# Side-chain replacements in a minibinder against PP2-B12

The target is the putative F-box protein PP2-B12, isoform X2, from Cyperoideae.

Target sequence: MSHQGHVDNHSHWRADFDHEKWVKSSDGTIHISAKAMNIIWGNDPRFWQWVDLPESESCFKVGAELVQVSWIEVRGLLDLANFKLSQPTWYEIIYLIKFKADSFGWGQAPISFETGTSNTAKQRKSISLQPYREEYDKWHELSGGCVEIKPFMAGYLEFGMLEVDTQWWKGGMVFEGVKIRPVSRN

Starting binder sequence: MYTAKHMVDELEGYAANPESVVPRERIIRRAKMLLSILVEEPELFGVNDEEYEEFRQRLIDLIEALE

Predicted structure:
């Protein structure tokens, strides 16, 4: 049985959070690089490696390749003050991923997405990534859920992509980052 | 414990398949990284002593065959 998520030594370093790795577009979408997220095991190149992303395909120059892990825990925080809203607005948290031809393990364990704020309970949704893996070498936009953000909310938008429930090893996924995109309500 | 066998089986399968789209150099890199984890932190895979020696040797043999 795997114990990867509980090893306390240098082999499971987290990636450093770096605010210089995000940008806001004119339509209000916030783009956050994998470099700006907390990735468990992200500083050990046997588990995650930083890879170059083609400029024609990506907002950022660098993404995180998941080489192999049993414990996926990728988390982000965004200060709610960054939204500067005049009315309540819904946002969708979109994860940008691509599978390598030799990706593995995605048919055995669904990925959980968590979305919430400091002031609300997190919502969780789980999906299998196997159908997206079958279209390897193509970027996919995966919805991690939606959240309503109100004017003058204090705290953080909190979001994550996780698989911490099985001992099944997974790999061969490239993670660019997330988009936090305003959505229309009808 | 089943997870280590699965990863070794898949790497060997790519190496044995002449129609595989997985580059030889990528198989070598993955095998070396997997071997490093197995040797340095075998508890992550939950293998017994017999499984450890089998997978260790299979990875060494795979790397030598491809290099």
């Amino acid at each position: 049985m795997s114990h990867q998520g509980h090893v306390d030594n240098h082999s499971h370093w987290r990636a450093d959070f770096d605010h210089e790795k995000w940008v806001k577009s004119s339509d209000g979408t916030i783009h956050i690089s994998a470099k700006a997220m907390n990735i468990i095991w992200g500083n050990d190149p046997r588990f995650w490696q930083w890879v170059d992303l083609p400029e024609s395909e990506s907002c950022f120059k660098v993404g995180a390749e998941l080489v192999q892990v049993s414990w996926i825990e990728v988390r982000g925080l965004l200060d709610l003050a960054n939204f500067k809203l005049s009315q309540p607005t819904w946002y969708e948290i979109i994860y940008l991923i691509k599978f390598k031809a030799d990706s593995f393990g995605w048919g055995q364990a669904p990925i959980s997405f968590e979305t919430g704020t400091s002031n609300t309970a997190k919502q969780r949704k789980s999906i299998s990534l196997q159908p997206y893996r079958e279209e390897y070498d193509k970027w996919h936009e995966l919805s991690g859920g939606c959240v309503e953000i109100k004017p003058f909310m204090a705290g953080y938008l909190e979001f994550g992509m996780l698989e911490v429930d099985t001992q099944w090893w997974k790999g061969g996924m490239v993670f660019e980052g997330v988009k936090i995109r305003p959505v229309s309500r009808n | 414990m089943y997870t280590a066998k699965h990863m070794v089986d898949e790497l060997e399968g790519y190496a044995a398949n002449p129609e595989s789209v997985v580059p030889r150099e990528r198989i070598i890199r993955r095998a070396k990284m997997l071997l490093s984890i197995l040797v340095e932190e075998p508890e992550l895979f939950g293998v017994n002593d017999e499984e450890y020696e089998e997978f260790r040797q299979r990875l060494i043999d795979l790397i030598e065959a491809l290099e």

Every structure and binding outcome here is computed, and none has been measured.

## Round 1: R30→K

The R30→K variant is predicted to bind far worse than the starting design. From the binder's second helix, R30 forms a salt bridge with target D102, hydrogen-bonds to its backbone and lies against target F104. With lysine, the binder has no reliable placement. The charge is conserved, so the site probably depends on arginine's flat guanidinium group and its spread of hydrogen-bond donors.

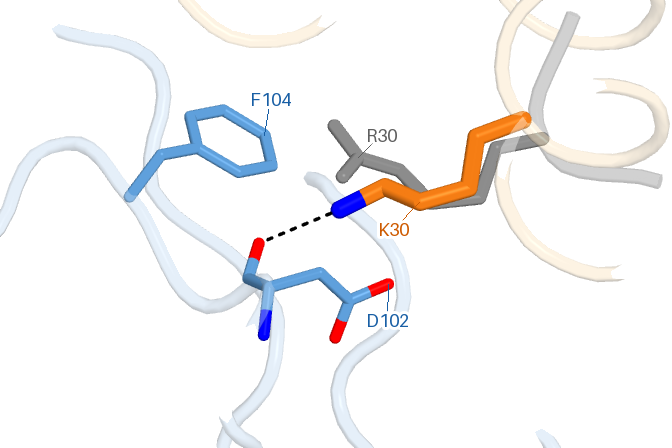
R30→K beside target D102 and F104, with the old side chain in gray, the new one in orange and target residues in blue. Dashes in these pictures mark polar contacts in a single prediction; the text goes by what most predictions agree on, which may be fewer bonds.

## Round 2: T3→Y

With T3→Y, modelled engagement of the target falls sharply relative to the start. T3, in the binder's N-terminal loop, rests against target W168 and W169. An aromatic ring might seem a natural partner for tryptophans, but the pose becomes uncertain, perhaps because tyrosine needs more room than this corner offers.

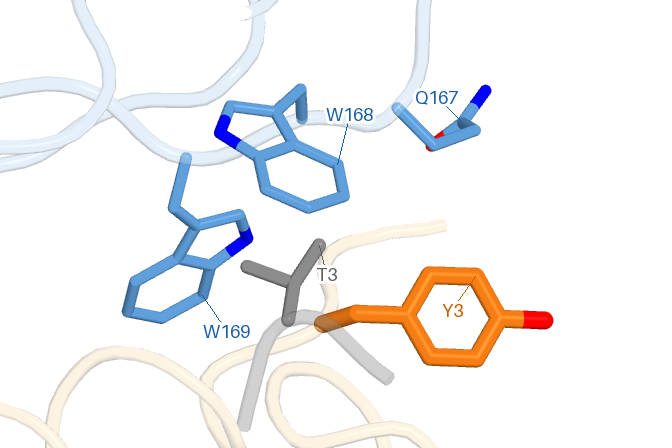
T3→Y with target Q167, W168 and W169.

## Round 3: T3→F

When T3→F is introduced into the starting design, predicted binding weakens. Threonine's fit against the target tryptophans again gives way to an unresolved pose. The penalty is smaller than with tyrosine, but omitting the hydroxyl does not remove it, which suggests that the ring itself is unwelcome.

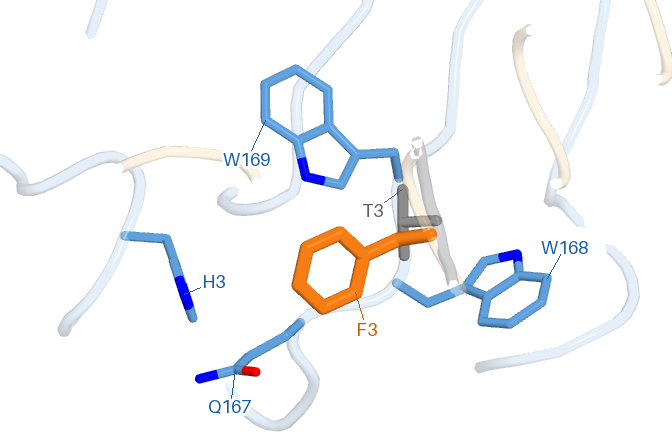
T3→F with target H3, Q167, W168 and W169.

## Round 4: R30→Y

Carrying R30→Y, the binder greatly underperforms the start in the prediction, and no convincing complex forms. Tyrosine could in principle lie against target F104, but it cannot reproduce the salt bridge to target D102. Taken with lysine, this suggests that the position needs arginine's charge and shape together.

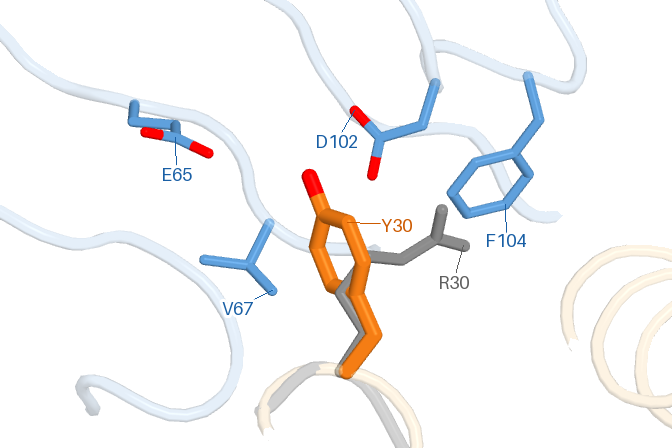
R30→Y, laid onto the earlier design's pose, with target E65, V67, D102 and F104.

## Round 5: L34→G and L44→V

Together, L34→G and L44→V leave predicted affinity far below that of the start. Binder L34, in the second helix, only grazes target Q68, while L44, in the following loop, contacts target Q4, F47 and W169. The variant has no dependable pose. Glycine may loosen the helix and valine may fall short of leucine's partners, but the effects cannot be separated.

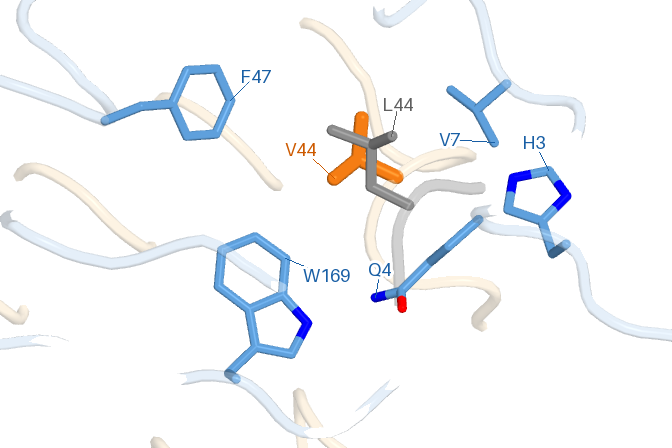
L44→V with target H3, Q4, V7, F47 and W169.

## Round 6: V21→F

V21→F makes a much worse predicted binder than the start. V21 lies in the loop between the binder's first two helices and just brushes target A101 and Y136. With phenylalanine, the docking becomes uncertain. Such light contacts hardly explain the loss, though the ring may crowd the target or distort the loop.

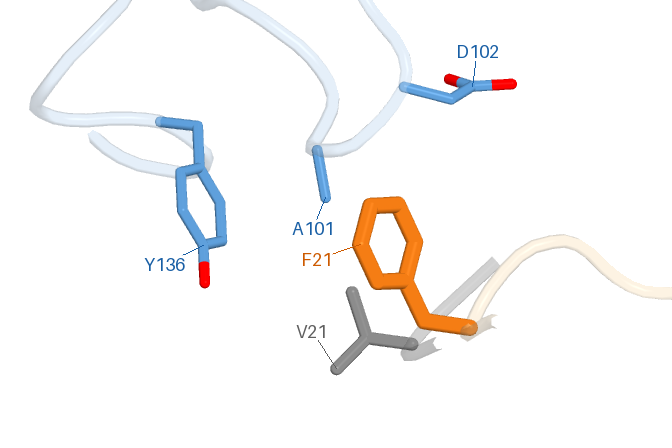
V21→F with target A101, D102 and Y136.

## Round 7: M1→G

The M1→G variant is predicted to bind far better than the start, and it becomes the best design so far. The binder's terminal methionine has no persistent partner, and glycine only skims target Q108 and W168.

The larger change is next door. Binder Y2 leaves target W168, settles against target F104 and G105, and makes a backbone-to-backbone hydrogen bond with target W169. Meanwhile, binder T3 releases target W169 and binder H6 releases target W168. Removing the methionine side chain plausibly lets the whole terminus seat itself more favorably.

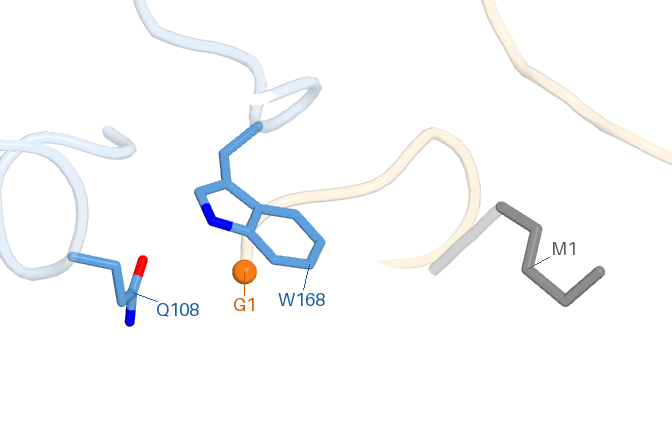
M1→G with target Q108 and W168, the old binder laid onto the new pose.

## Round 8: M33→N

With M33→N, computed engagement drops relative to the best design so far. M33, on the binder's second helix, spans target R46 and V67, whereas asparagine keeps only the R46 contact. A short, polar amide seems a poor substitute for a flexible, nonpolar chain that reaches the valine.

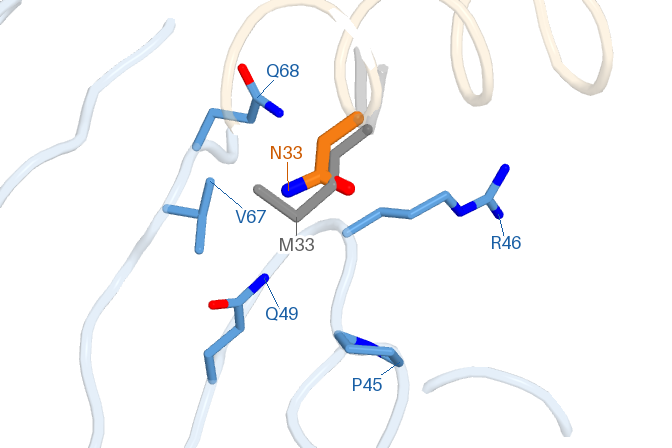
M33→N with target P45, R46, Q49, V67 and Q68.

## Round 9: L34→F

When L34→F enters the best design so far, predicted binding is greatly weakened. Leucine makes only glancing contact with target Q68, yet phenylalanine leaves the binder without a credible pose. Losing that contact seems insufficient as an explanation, and the ring may instead disturb how the second helix sits.

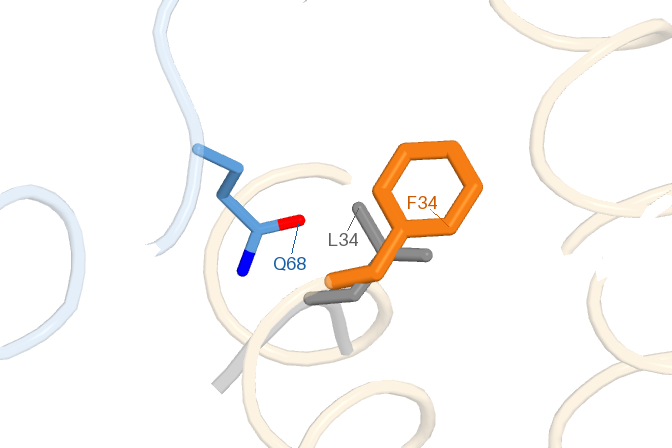
L34→F beside target Q68.

## Round 10: I37→Y

With I37→Y, the modelled binder falls far behind the best design so far. From the second helix, I37 nestles among target R46, F47 and Q68, while the tyrosine variant cannot be placed reliably. This patch appears to suit a compact hydrophobic group better than a long ring with a polar tip.

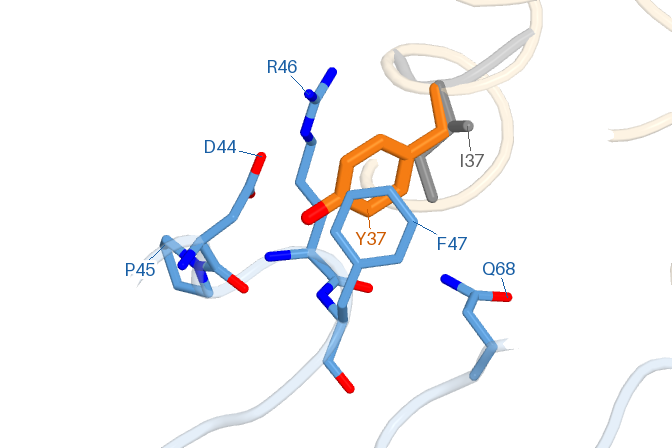
I37→Y, laid onto the earlier design's pose, with target D44, P45, R46, F47 and Q68.

## Round 11: L34→H

L34→H leaves expected affinity far below that of the best design so far. Leucine's light touch on target Q68 again gives way to an uncertain complex. Both a polar ring and a nonpolar one fare badly here, as does the variant containing glycine, so leucine's size and aliphatic shape probably matter.

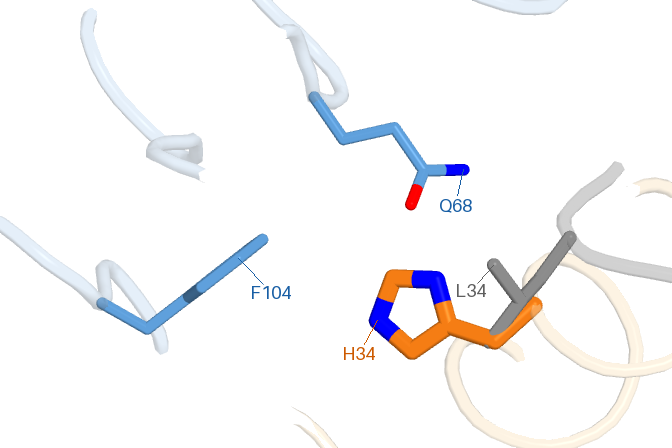
L34→H with target Q68 and F104.

## Round 12: S36→A and E41→D

S36→A with E41→D gives a better predicted binder, and both replacements join M1→G in the best design so far. In the second helix, S36 hydrogen-bonds to target R46 through side chain and backbone, whereas alanine simply rests against it. In the following loop, D41 preserves glutamate's salt bridge to target R46 without its close approach to the negatively charged target D44. Elsewhere, binder V22 gains contact with target A101, and binder R26 loses its packing against target D102 while retaining the salt bridge.

Alanine may steady the helix and aspartate may ease repulsion, but neither can be credited alone.

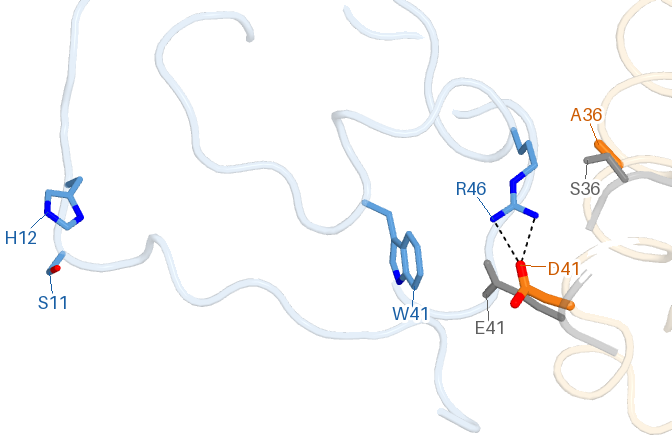
S36→A and E41→D with target S11, H12, W41 and R46.

## Round 13: E43→V

The E43→V variant is predicted to bind far worse than the best design so far. Neither residue at this binder loop position holds a steady contact with the target. Nearby, however, binder D41 loses its salt bridge to target R46, and binder F45 comes away from target W169. The effect looks indirect, with β-branched valine perhaps altering the loop's conformation.

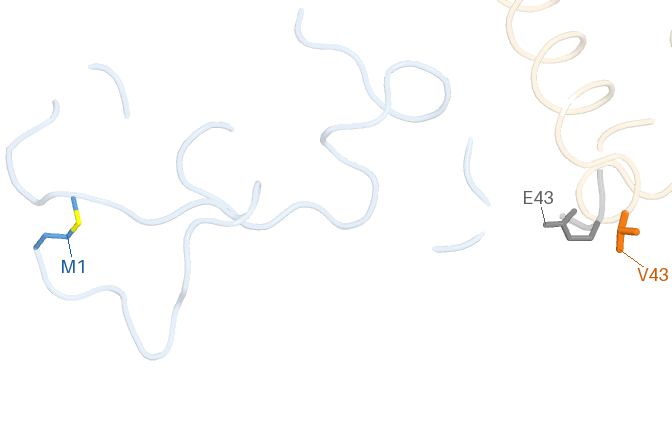
E43→V with target M1.

## Round 14: F45→L

With F45→L, modelled engagement improves, and this variant becomes the best design so far. Both side chains reach from the binder's loop to target W169. With leucine present, neighboring L44 loses contact with that tryptophan, and the backbone of binder G1 gains a hydrogen bond to target Q108. The smaller side chain may let the binder settle differently, though the contacts do not establish why it helps.

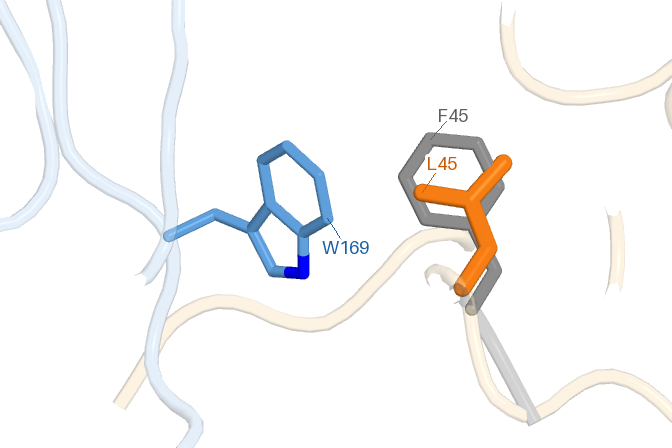
F45→L beside target W169.

## Round 15: R26→S

When R26→S is introduced into the best design so far, predicted binding weakens. R26, early in the binder's second helix, forms salt bridges with target E65 and D102 and lies along target K100. Serine scarcely reaches K100 and D102, so losing the bridges is the likely cost. Binder R29 also ends up near the like-charged target K100, and binder G1 loses its hydrogen bond to target Q108.

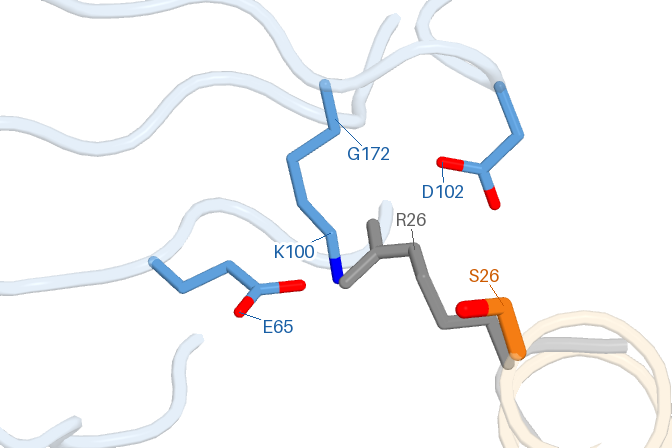
R26→S with target E65, K100, D102 and G172.

## Round 16: M33→V

Carrying M33→V, the binder is computed to underperform the best design so far by a wide margin. Like asparagine, valine keeps target R46 but loses target V67, suggesting that hydrophobicity without reach is not enough. Binder I37 also parts from target W169, binder G1 loses its bond to target Q108, and binder R26 brings its charge close to target K100. Valine's poor fit to helices may contribute to these wider shifts.

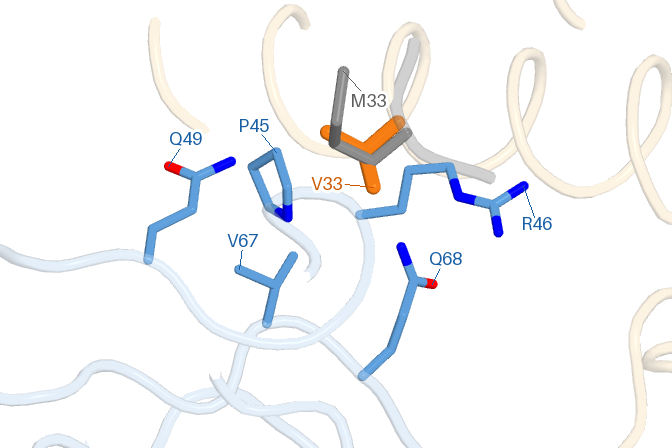
M33→V with target P45, R46, Q49, V67 and Q68.

## Round 17: E43→M

E43→M leaves predicted affinity about where it was, so the best design so far keeps glutamate. Neither side chain engages the target persistently. Since uncharged methionine is tolerated, the earlier penalty for valine more likely reflects its branched shape than the loss of negative charge.

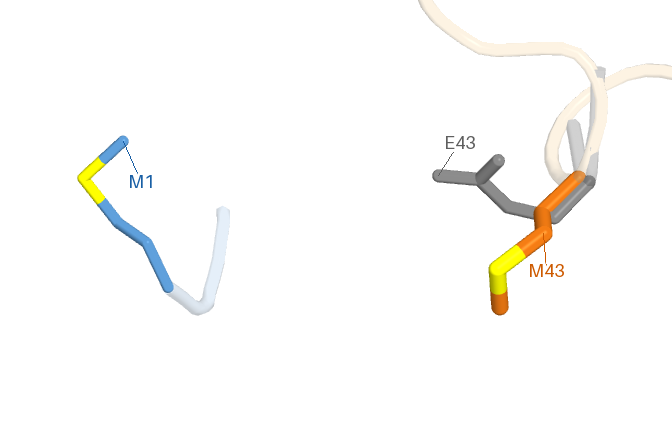
E43→M with target M1.

## The best design and what the target wants

The best design overall carries M1→G, S36→A, E41→D and F45→L. It is predicted to bind far better than the start, with a confidently modelled interface.

Final binder sequence: GYTAKHMVDELEGYAANPESVVPRERIIRRAKMLLAILVEDPELLGVNDEEYEEFRQRLIDLIEALE

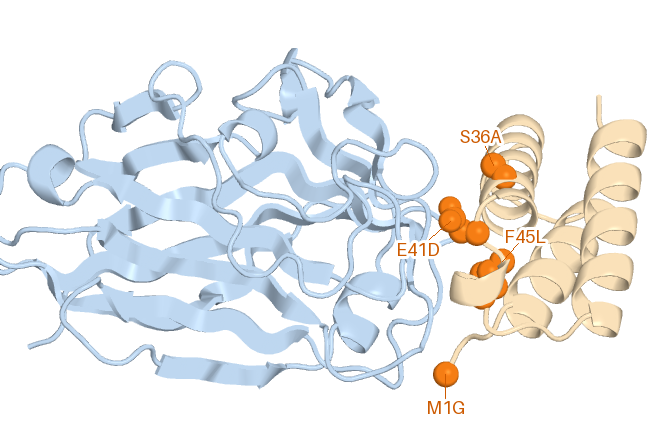
The whole final complex, with the target in pale blue, the binder in pale orange and side chains that differ from the start as orange spheres.

The predictions favor a second helix with complementary charges at either end. At one end, binder R26 and R30 engage target D102, while binder R26 and R29 pair with target E65. Arginine is preferred to serine at position 26, and strongly preferred to lysine or tyrosine at 30. At the other end, binder E40 and the adjoining loop residue D41 pair with target R46.

Between these charges, the favored binder side chains are nonpolar and nonaromatic: a long M33 that reaches target V67, L34 against target Q68, and a compact I37 among target R46, F47, Q68 and W169. Alanine at 36 is supported only in combination with D41.

Around target W169, the predictions favor leucine at binder position 45 and glycine at position 1, with binder Y2 hydrogen-bonding to the tryptophan's backbone and binder M7 contacting both it and target F104.

They disfavor the rings tried at binder positions 3, 21, 30, 34 and 37, short side chains at 26 and 33, and valine at 43. Even positions with little or no target contact deserve care, because their shape appears to govern how their neighbors meet the target.